# Fitting a minibinder to a tryptophan-rich patch on a bacterial phosphatase

Tryptophan is the signature residue of this site on serine/threonine-protein phosphatase 1 from Planctomycetia. It appears three times in one short helical stretch, next to a loop of charged residues and leucines. Whenever a design is called better or worse here, the verdict comes from a calculation on a modelled structure, never from a measurement.

The target, possibly one domain of the protein: MSLTRTIAIGDIHGCYTALDTLLAAIELGPEDRFVVLGDIVDRGPGSCAVIERLMQLRDECELLPILGNHEQMLLDAVDSKIALQDWLSFGGAETLDSYGKGAGLSVLPQEHVDYLRTWPDYHETPSHFFAHGNYLANVKLAEQPWQWLRWESLRDLLPLMHVSGKTAVLGHTSNKQGEILNLGYLVCIDTYCHGGGWLTALEPETGKIWQTNKRGDVREGLLPPPQAAWR

The starting 82-residue minibinder: MSEEELSSSQERAIFHPLFRAKDTVQDEYDELEDDDDDDDDELEELEEELELIQKKKIKVYKLYFEVRGITFDESEIRRFRR

Predicted complex (target, then binder):
């Protein structure tokens, strides 16, 4: 029997207060695996602080980050002026501002860029897999195209159960009402923290959830019951 | 491997405009939906535009994945219910 608690967290988007409050509520310890589903930067004001907190967290638990589309845009911006202009319009200006005084990419520490470059596309456990946004049901996880992993919205392209038979735990497709999507075979925990909703953490094995918001409010609960796949 | 694989930069140049177009129209739709009863015709036009963007994405995916030998089965995909 595994003694390890696995907890996944949805899109942080620079919401440092929500993250800090959530980590305290979870009471993370050295035996825990903490899966970060990507999109930790952009839109919210605290992207620098979030990156630094995750870098510290590597010494406090088993941290398993996943690259989101906003990290991809940041990394592309480092190498291309066209990508920089694009990224700034999608919330990258807020990320640069979070580093304080200065302008342009020079505010980004190389250590932060190098860290984000190490982030993988997915993680697996025996019963679940974790990815940023979406997947092709008939394709092995290692062969998934980046367009699905990081960009395709569940609102546009809702997959069937993955061929592995594992339950997907995803972010990316924010629910502007702050509600968790649970289809049984798929759970999406992007609950719109940066826009006034909640930052959600889920322990998939138990269905336990913790939620915080930008004001530092805390609530706990259980994953809502599954909806029918065809609703 | 195909003889002419696209670079990561070239792949993003194909798909990012489609993702941006979808996000832009979706944001406009969401703002109008929250606003006012007189917007029904505008919401319908935006829904039609979202459908056109989706159809274009699917066509591009079919060509892209055929060239790369990745199976793309539309029957495994459903629109998310709102």

The binder's first helix lay along the target's Trp146 and Trp151, its second met Trp148, and its looping tail followed the target from Arg155 to Leu160. Below, residues numbered above 82 belong to the target, and lower numbers belong to the binder unless marked otherwise.

A script chose the substitutions. Each mutant was built from and compared with the reference, the best design up to that point, and its substitutions were kept only if it came out ahead.

## The first helix against the tryptophans

The first mutant, Phe19→His, replaced a ring that rested against Trp146, Gln147, Trp151 and Glu152. It underperformed in silico. Histidine reached only Trp151, suggesting that its smaller, more polar ring could not cover the same surface.

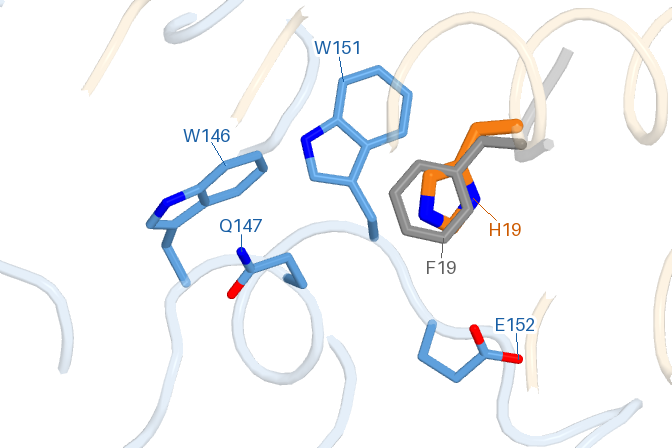
Phe19→His near Trp146, Gln147, Trp151 and Glu152, with the old side chain gray, the new one orange and target residues blue. Throughout, dashed lines are the polar contacts of just the one model drawn; some don't hold up in repeat predictions, and the text doesn't count them.

Arg12→Lys and His16→Leu came together. Arg12 had leaned on Trp146 and formed a salt bridge with the target's Asp76, while His16 touched Trp146 and Trp151. The modelled interface improved, and this mutant became the reference. Both new residues kept their predecessors' partners, so the contacts offered no clear explanation. Leucine may suit two greasy tryptophan rings better than histidine does, but neither substitution was tested alone.

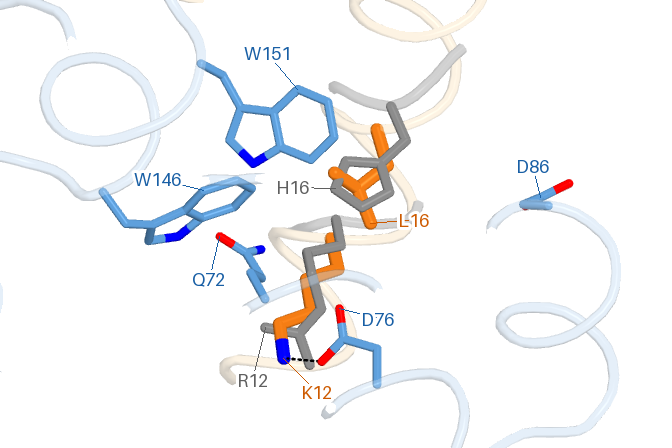
Arg12→Lys and His16→Leu beside the target's Asp76, Trp146 and Trp151.

## Between the tail and the first helix

In the tail, Ile77→Lys changed a residue lying against Leu157, and Arg79→Leu one that only brushed Asp156. Predicted binding stayed about the same. Lys77 found no lasting partner and Leu79 merely grazed Leu158 and Leu160, so the isoleucine's contact seemed dispensable in this pairing.

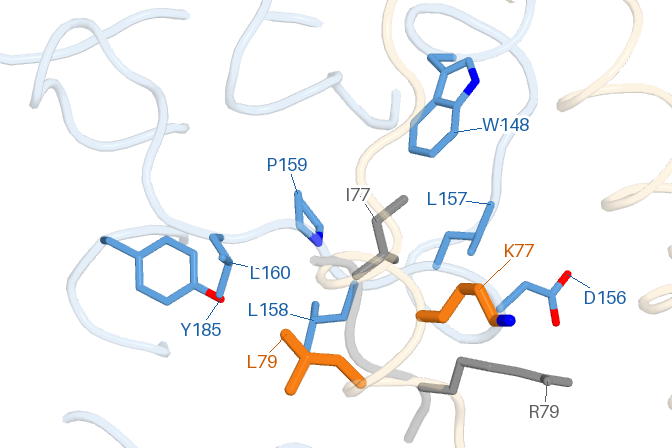
Ile77→Lys and Arg79→Leu along the target's loop from Asp156 to Leu160.

The next mutant combined Phe19→Tyr with Phe72→Asn. In the reference, Phe19 touched Gln147, Trp151 and Glu152, and Phe72 sat against Leu136 and Trp148. The pair was expected neither to help nor to hurt. Tyr19 held on to Gln147 and Trp151, while Asn72 made no persistent contact. Tyrosine retains the six-membered ring of phenylalanine, which may explain why it covered more of the site than histidine had.

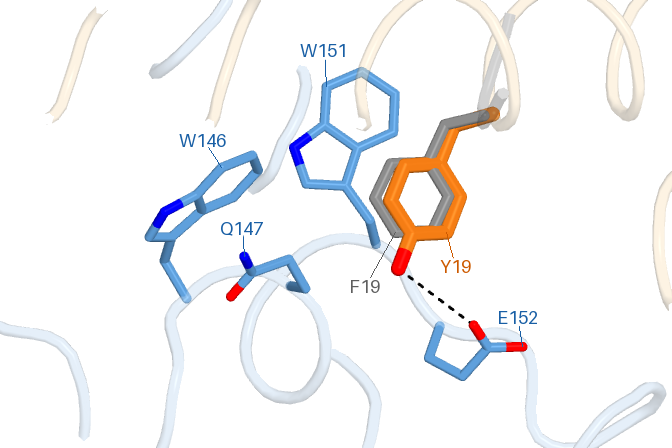
Phe19→Tyr with Trp146, Gln147, Trp151 and Glu152.

Arg82→Gln altered the binder's last residue, which had no stable contact with the target. The modelled interface was essentially unchanged. Glutamine stayed free as well, so the lost charge probably had little to act on.

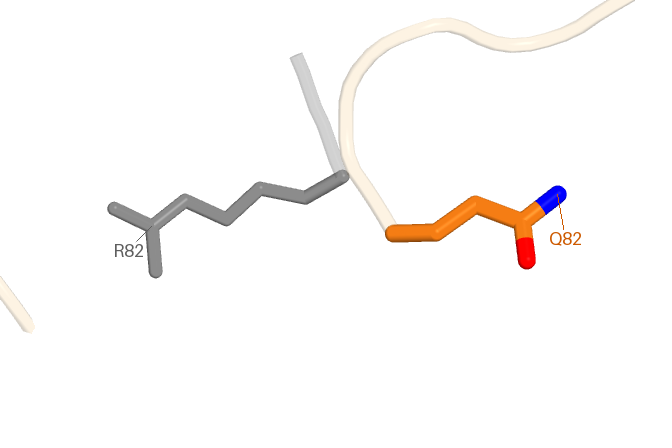
Arg82→Gln, with no target residue near enough to be drawn.

Arg78→Gln and Arg79→Glu followed. Arg78 made a backbone-to-backbone hydrogen bond with Leu158, and Arg79 skimmed Asp156. This mutant performed on a par with the reference in silico. Gln78 preserved the bond and also settled against Leu158, while Glu79 had no regular partner. A bond between backbones needs no particular side chain, a likely reason for the tolerance.

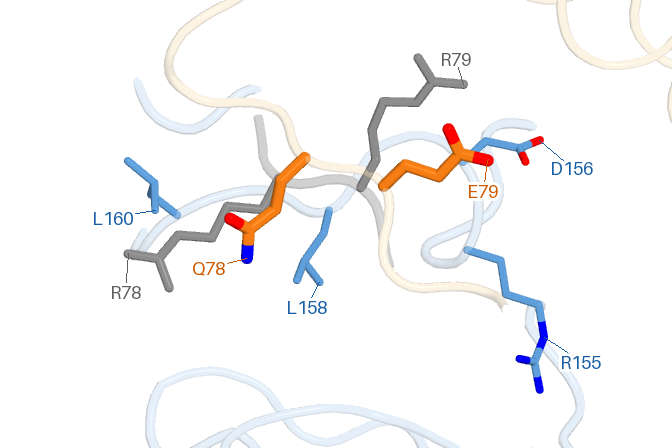
Arg78→Gln and Arg79→Glu near Arg155, Asp156, Leu158 and Leu160.

Lys12→Ser was paired with Phe19→Ile. The lysine had lain against Trp146 and bridged to the target's Asp76, and the phenylalanine had spanned Gln147, Trp151 and Glu152. The result was expected to be a weaker binder. Ser12, short and uncharged, lost the salt bridge and hardly reached the surface, and Ile19 kept only Trp151. Either loss could have been responsible.

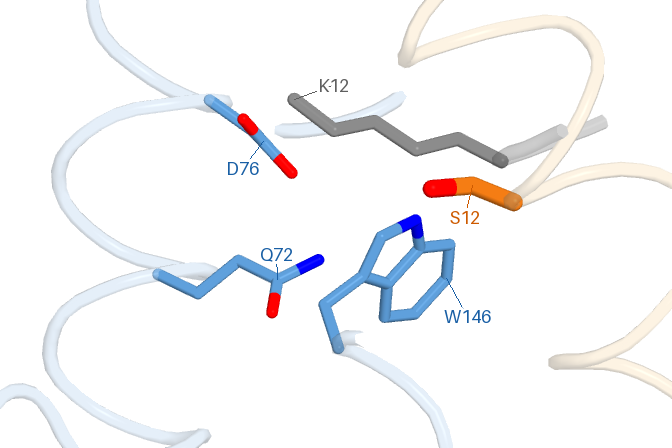
Lys12→Ser facing the target's Gln72, Asp76 and Trp146.

## The edges of the site

Farther along the first helix, Gln26→Tyr replaced a residue with no consistent target contact. The mutant was predicted to bind better and took over as the reference. Tyr26 lay against Arg155 and Asp156 and hydrogen-bonded to the aspartate, and the binder's Asp30 gained a salt bridge with Arg155. Tyrosine probably suited this charged loop because it offers both a broad ring for packing and a hydroxyl for hydrogen bonding.

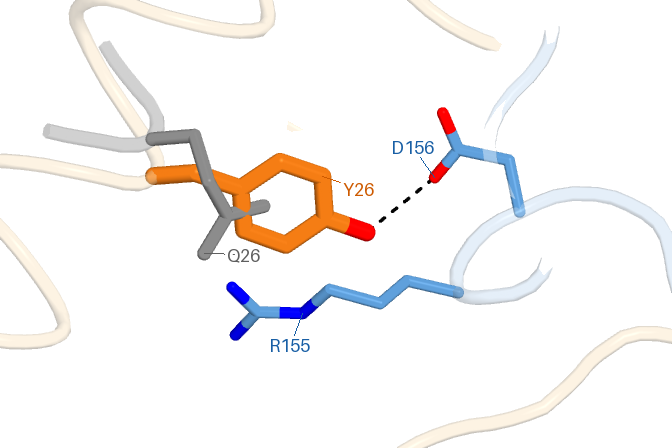
Gln26→Tyr next to Arg155 and Asp156.

Arg82→Gln was then tried on the new reference, where the arginine still lacked a steady partner. It made no appreciable difference in silico. This time Gln82 touched Arg231, but a contact between two chain ends, both likely mobile, apparently added little.

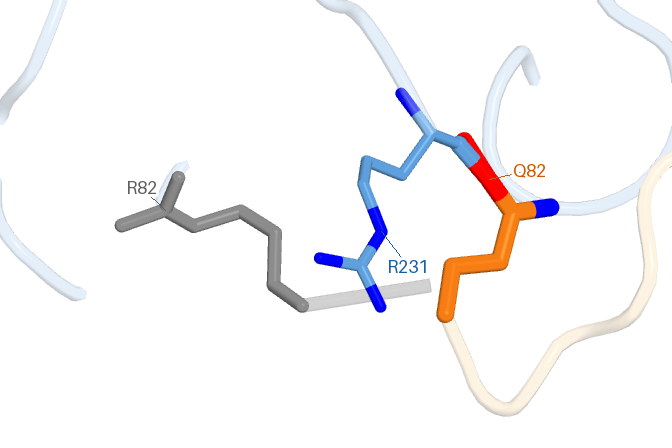
Arg82→Gln near Arg231, with the old binder superimposed on the new pose.

## Aromatic residues around Gln147 and Trp148

Phe15→Leu and Phe19→Ile exchanged rings one helical turn apart for aliphatic side chains. Both phenylalanines had touched Gln147, with Phe19 also meeting Trp151 and Glu152. The modelled interface deteriorated sharply. Leu15 only grazed Trp146 and Gln147, Ile19 again kept just Trp151, and the binder's Glu11 and Leu16 loosened their hold on Trp146. Hydrophobicity alone seemed insufficient here without the reach and flat faces of the rings, though the two effects could not be separated.

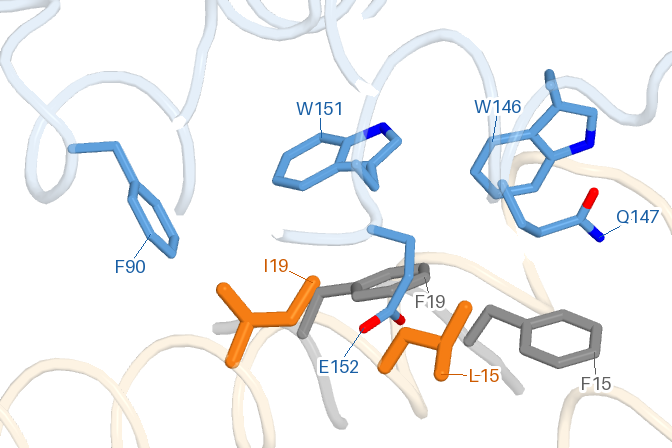
Phe15→Leu and Phe19→Ile beside Trp146, Gln147, Trp151 and Glu152.

Phe15→Gly was combined with Tyr61→Leu in the second helix. Phe15 had rested on Gln147, while Tyr61 lay against Trp148 and hydrogen-bonded to Glu152. This mutant was predicted to bind far worse. Gly15 lost contact, and Leu61 touched Leu136, Pro145 and Trp148 but had no hydroxyl for Glu152. The whole binder shifted, breaking the salt bridge from Lys12 to the target's Asp76. The two rings may have helped fix the pose, and glycine also tends to destabilize helices.

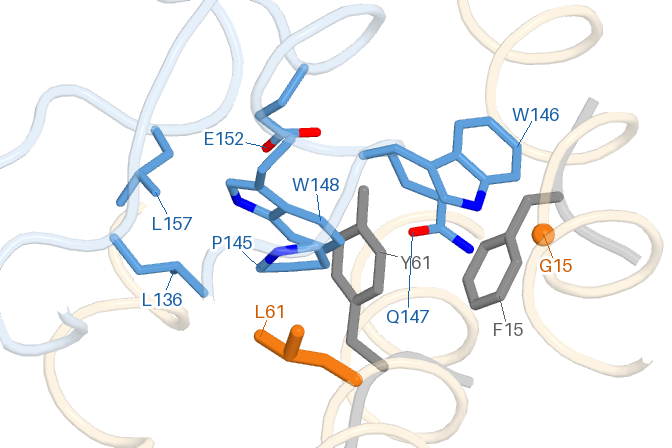
Phe15→Gly and Tyr61→Leu among Leu136, Pro145, Gln147, Trp148 and Glu152.

Tyr64→Arg changed a second-helix residue that made only glancing contact with Gln147. The mutant underperformed badly in silico. It could not be placed on the target with confidence, so its contacts were unknown. So light a touch did not explain the drop; the tyrosine may have supported the binder's own fold, but that remains a guess.

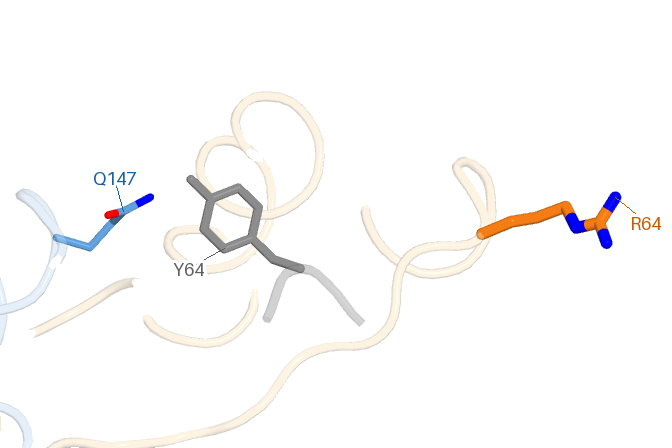
Tyr64→Arg near Gln147, with the mutant superimposed on the earlier design's pose.

## The binder's loops and the rim of the patch

Ile70→Met and Phe72→Ile fell in the loop after the second helix, where Ile70 just reached Val139 and Phe72 sat on Trp148. Together they were expected to help, and the mutant became the reference. Met70 nestled against Leu136, Val139 and Pro145, and Ile72 touched both Trp148 and Leu157. The binder's Asp73 and Glu76 also gained contacts with Leu160 and Leu158, respectively. Long, flexible methionine plausibly filled this nonpolar patch better, although the gain belonged to the pair.

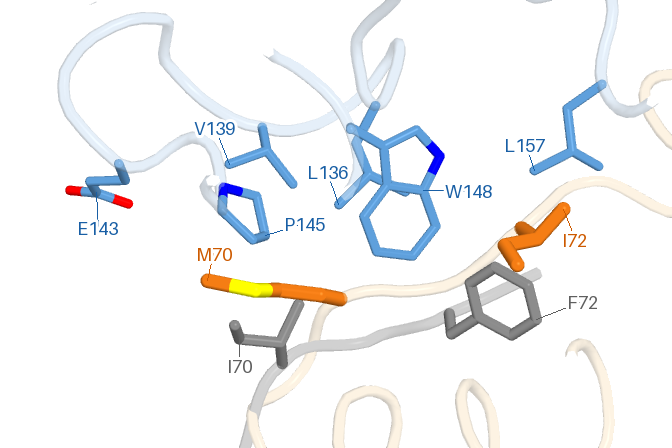
Ile70→Met and Phe72→Ile with Leu136, Val139, Pro145, Trp148 and Leu157.

At the binder's N-terminus, Met1→Leu swapped a residue with no lasting target contact. The mutant was predicted to bind worse. Leu1 made none either, while Met70 slipped off Leu136 and the binder's Asp73 off Leu160. Nothing in the contacts showed how the substitution led to those losses.

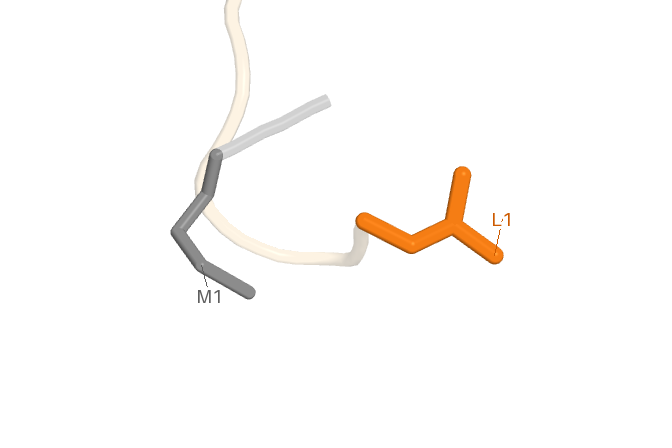
Met1→Leu, with the old binder superimposed on the new pose and no target residue close enough to draw.

Lys12→Trp came with Phe19→His. Lys12 had met Trp146 and paired with the target's Asp76, and Phe19 had covered Gln147, Trp151 and Glu152. A much weaker binder was expected from this combination. Trp12 touched Trp146 and Trp151 but gave up the salt bridge, His19 kept only Trp151, and Leu16 moved from Trp146 toward Asp86 and Phe90. Histidine alone had hurt on the starting design, so the bulky, uncharged tryptophan may have compounded the damage.

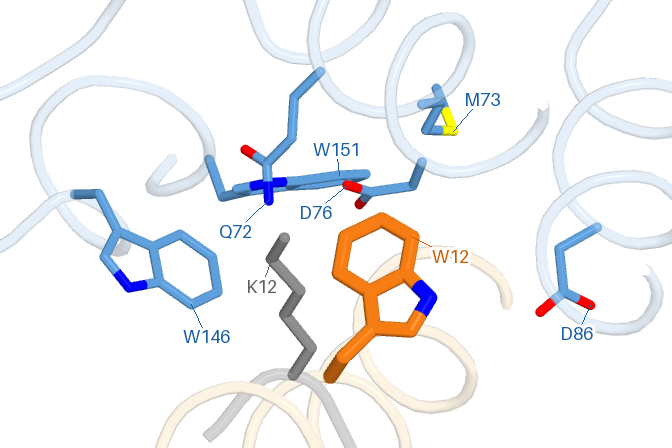
Lys12→Trp near the target's Asp76, Asp86, Trp146 and Trp151.

Phe80→Tyr added a hydroxyl to a tail residue that by now had no steady hold on the target. Predicted binding was much as before. Tyr80 did hydrogen-bond to Asp156, but an exposed bond may gain little over the water it displaces, and that aspartate already had several partners.

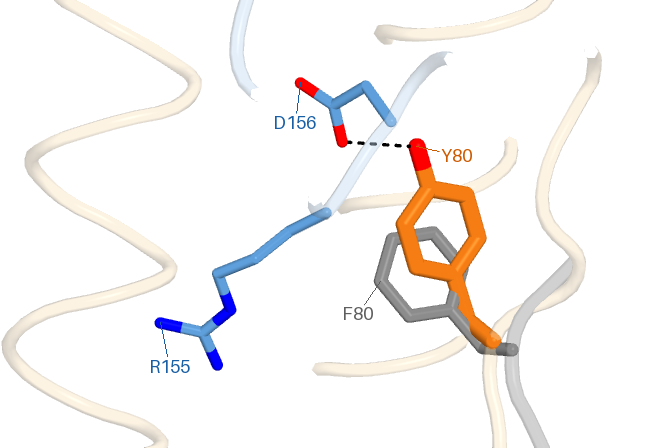
Phe80→Tyr beside Arg155 and Asp156.

Tyr26→Ile and Arg78→Asn both changed residues lying against Arg155 and Asp156. Tyr26 also hydrogen-bonded to Asp156, while Arg78 touched Leu158 and now paired its backbone with that of Asp156. The modelled interface deteriorated. Ile26 lost touch with the target, and Asp30 lost its salt bridge with Arg155. Asn78 left Leu158 but kept the other contacts and added a hydrogen bond to the backbone of Leu154. Losing the tyrosine was the likelier cause, given its earlier benefit on its own.

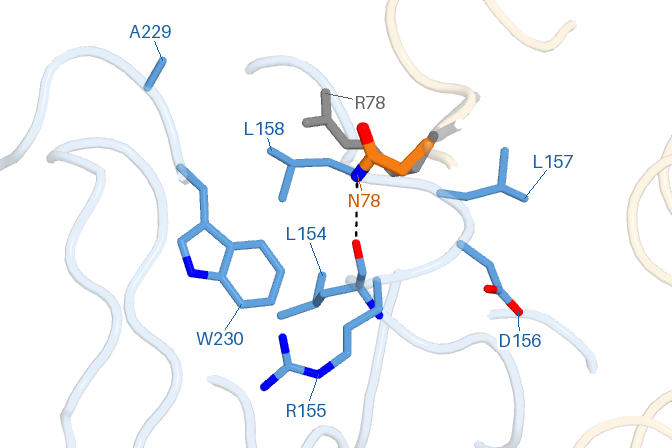
Arg78→Asn along the target's loop from Leu154 to Leu158.

Arg20→Met was tested with Phe80→Tyr. Arg20 had rested on Phe90 and formed a salt bridge with Asp86, and Phe80 had no regular partner. The mutant roughly matched the reference in silico. Met20 lay against the target's Met73, Asp86, Phe90 and Trp151, and Tyr80 again bonded to Asp156. Broader nonpolar packing may have offset the missing salt bridge.

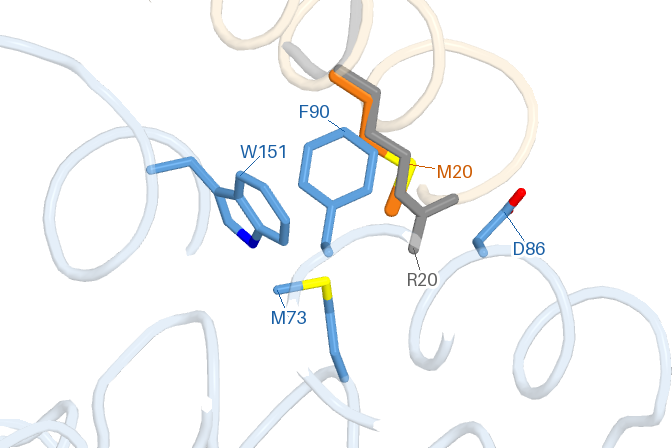
Arg20→Met with the target's Met73, Asp86, Phe90 and Trp151.

## The whole interface

The best design carried Arg12→Lys, His16→Leu, Gln26→Tyr, Ile70→Met and Phe72→Ile. Its interface was modelled with confidence, and it was predicted to bind far better than the start.

Its sequence: MSEEELSSSQEKAIFLPLFRAKDTVYDEYDELEDDDDDDDDELEELEEELELIQKKKIKVYKLYFEVRGMTIDESEIRRFRR

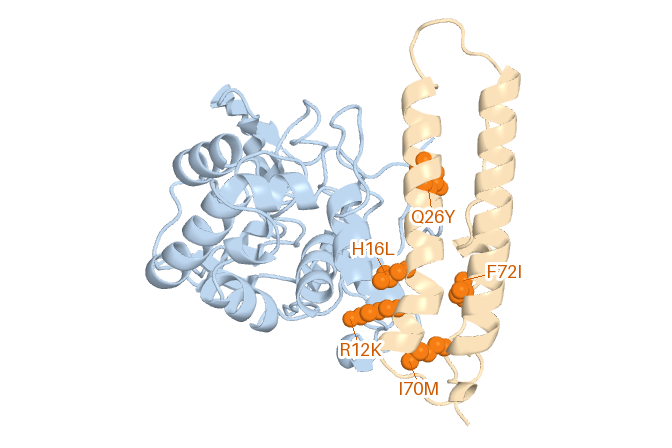
The final complex, with the target pale blue, the binder pale orange and side chains that differ from the start as orange spheres.

The predictions favored a first helix with phenylalanines at positions 15 and 19, over Gln147 and Trp151. Tyrosine appeared acceptable at 19, whereas every mutant with histidine or isoleucine there, or with leucine or glycine at 15, fared worse. Paired substitutions also pointed to leucine at 16, against Trp146 and Trp151, and a long, positively charged side chain at 12 to reach the target's Asp76.

On the charged loop, the clearest preference was for tyrosine at 26, against Arg155 and Asp156. In the second helix, the models supported keeping Tyr61 beside Trp148 and Glu152, and avoiding arginine in place of Tyr64. Beyond it, they favored methionine at 70 together with isoleucine at 72, covering the nonpolar surface from Leu136 to Leu157.

The tail, held partly through backbone hydrogen bonds, tolerated varied side chains, and position 20 appeared to accept either arginine or methionine. Extra contacts from the last few residues brought no predicted gain. Above all, the predictions favored close packing on and around the tryptophans, without giving up the aromatic rings that provided it.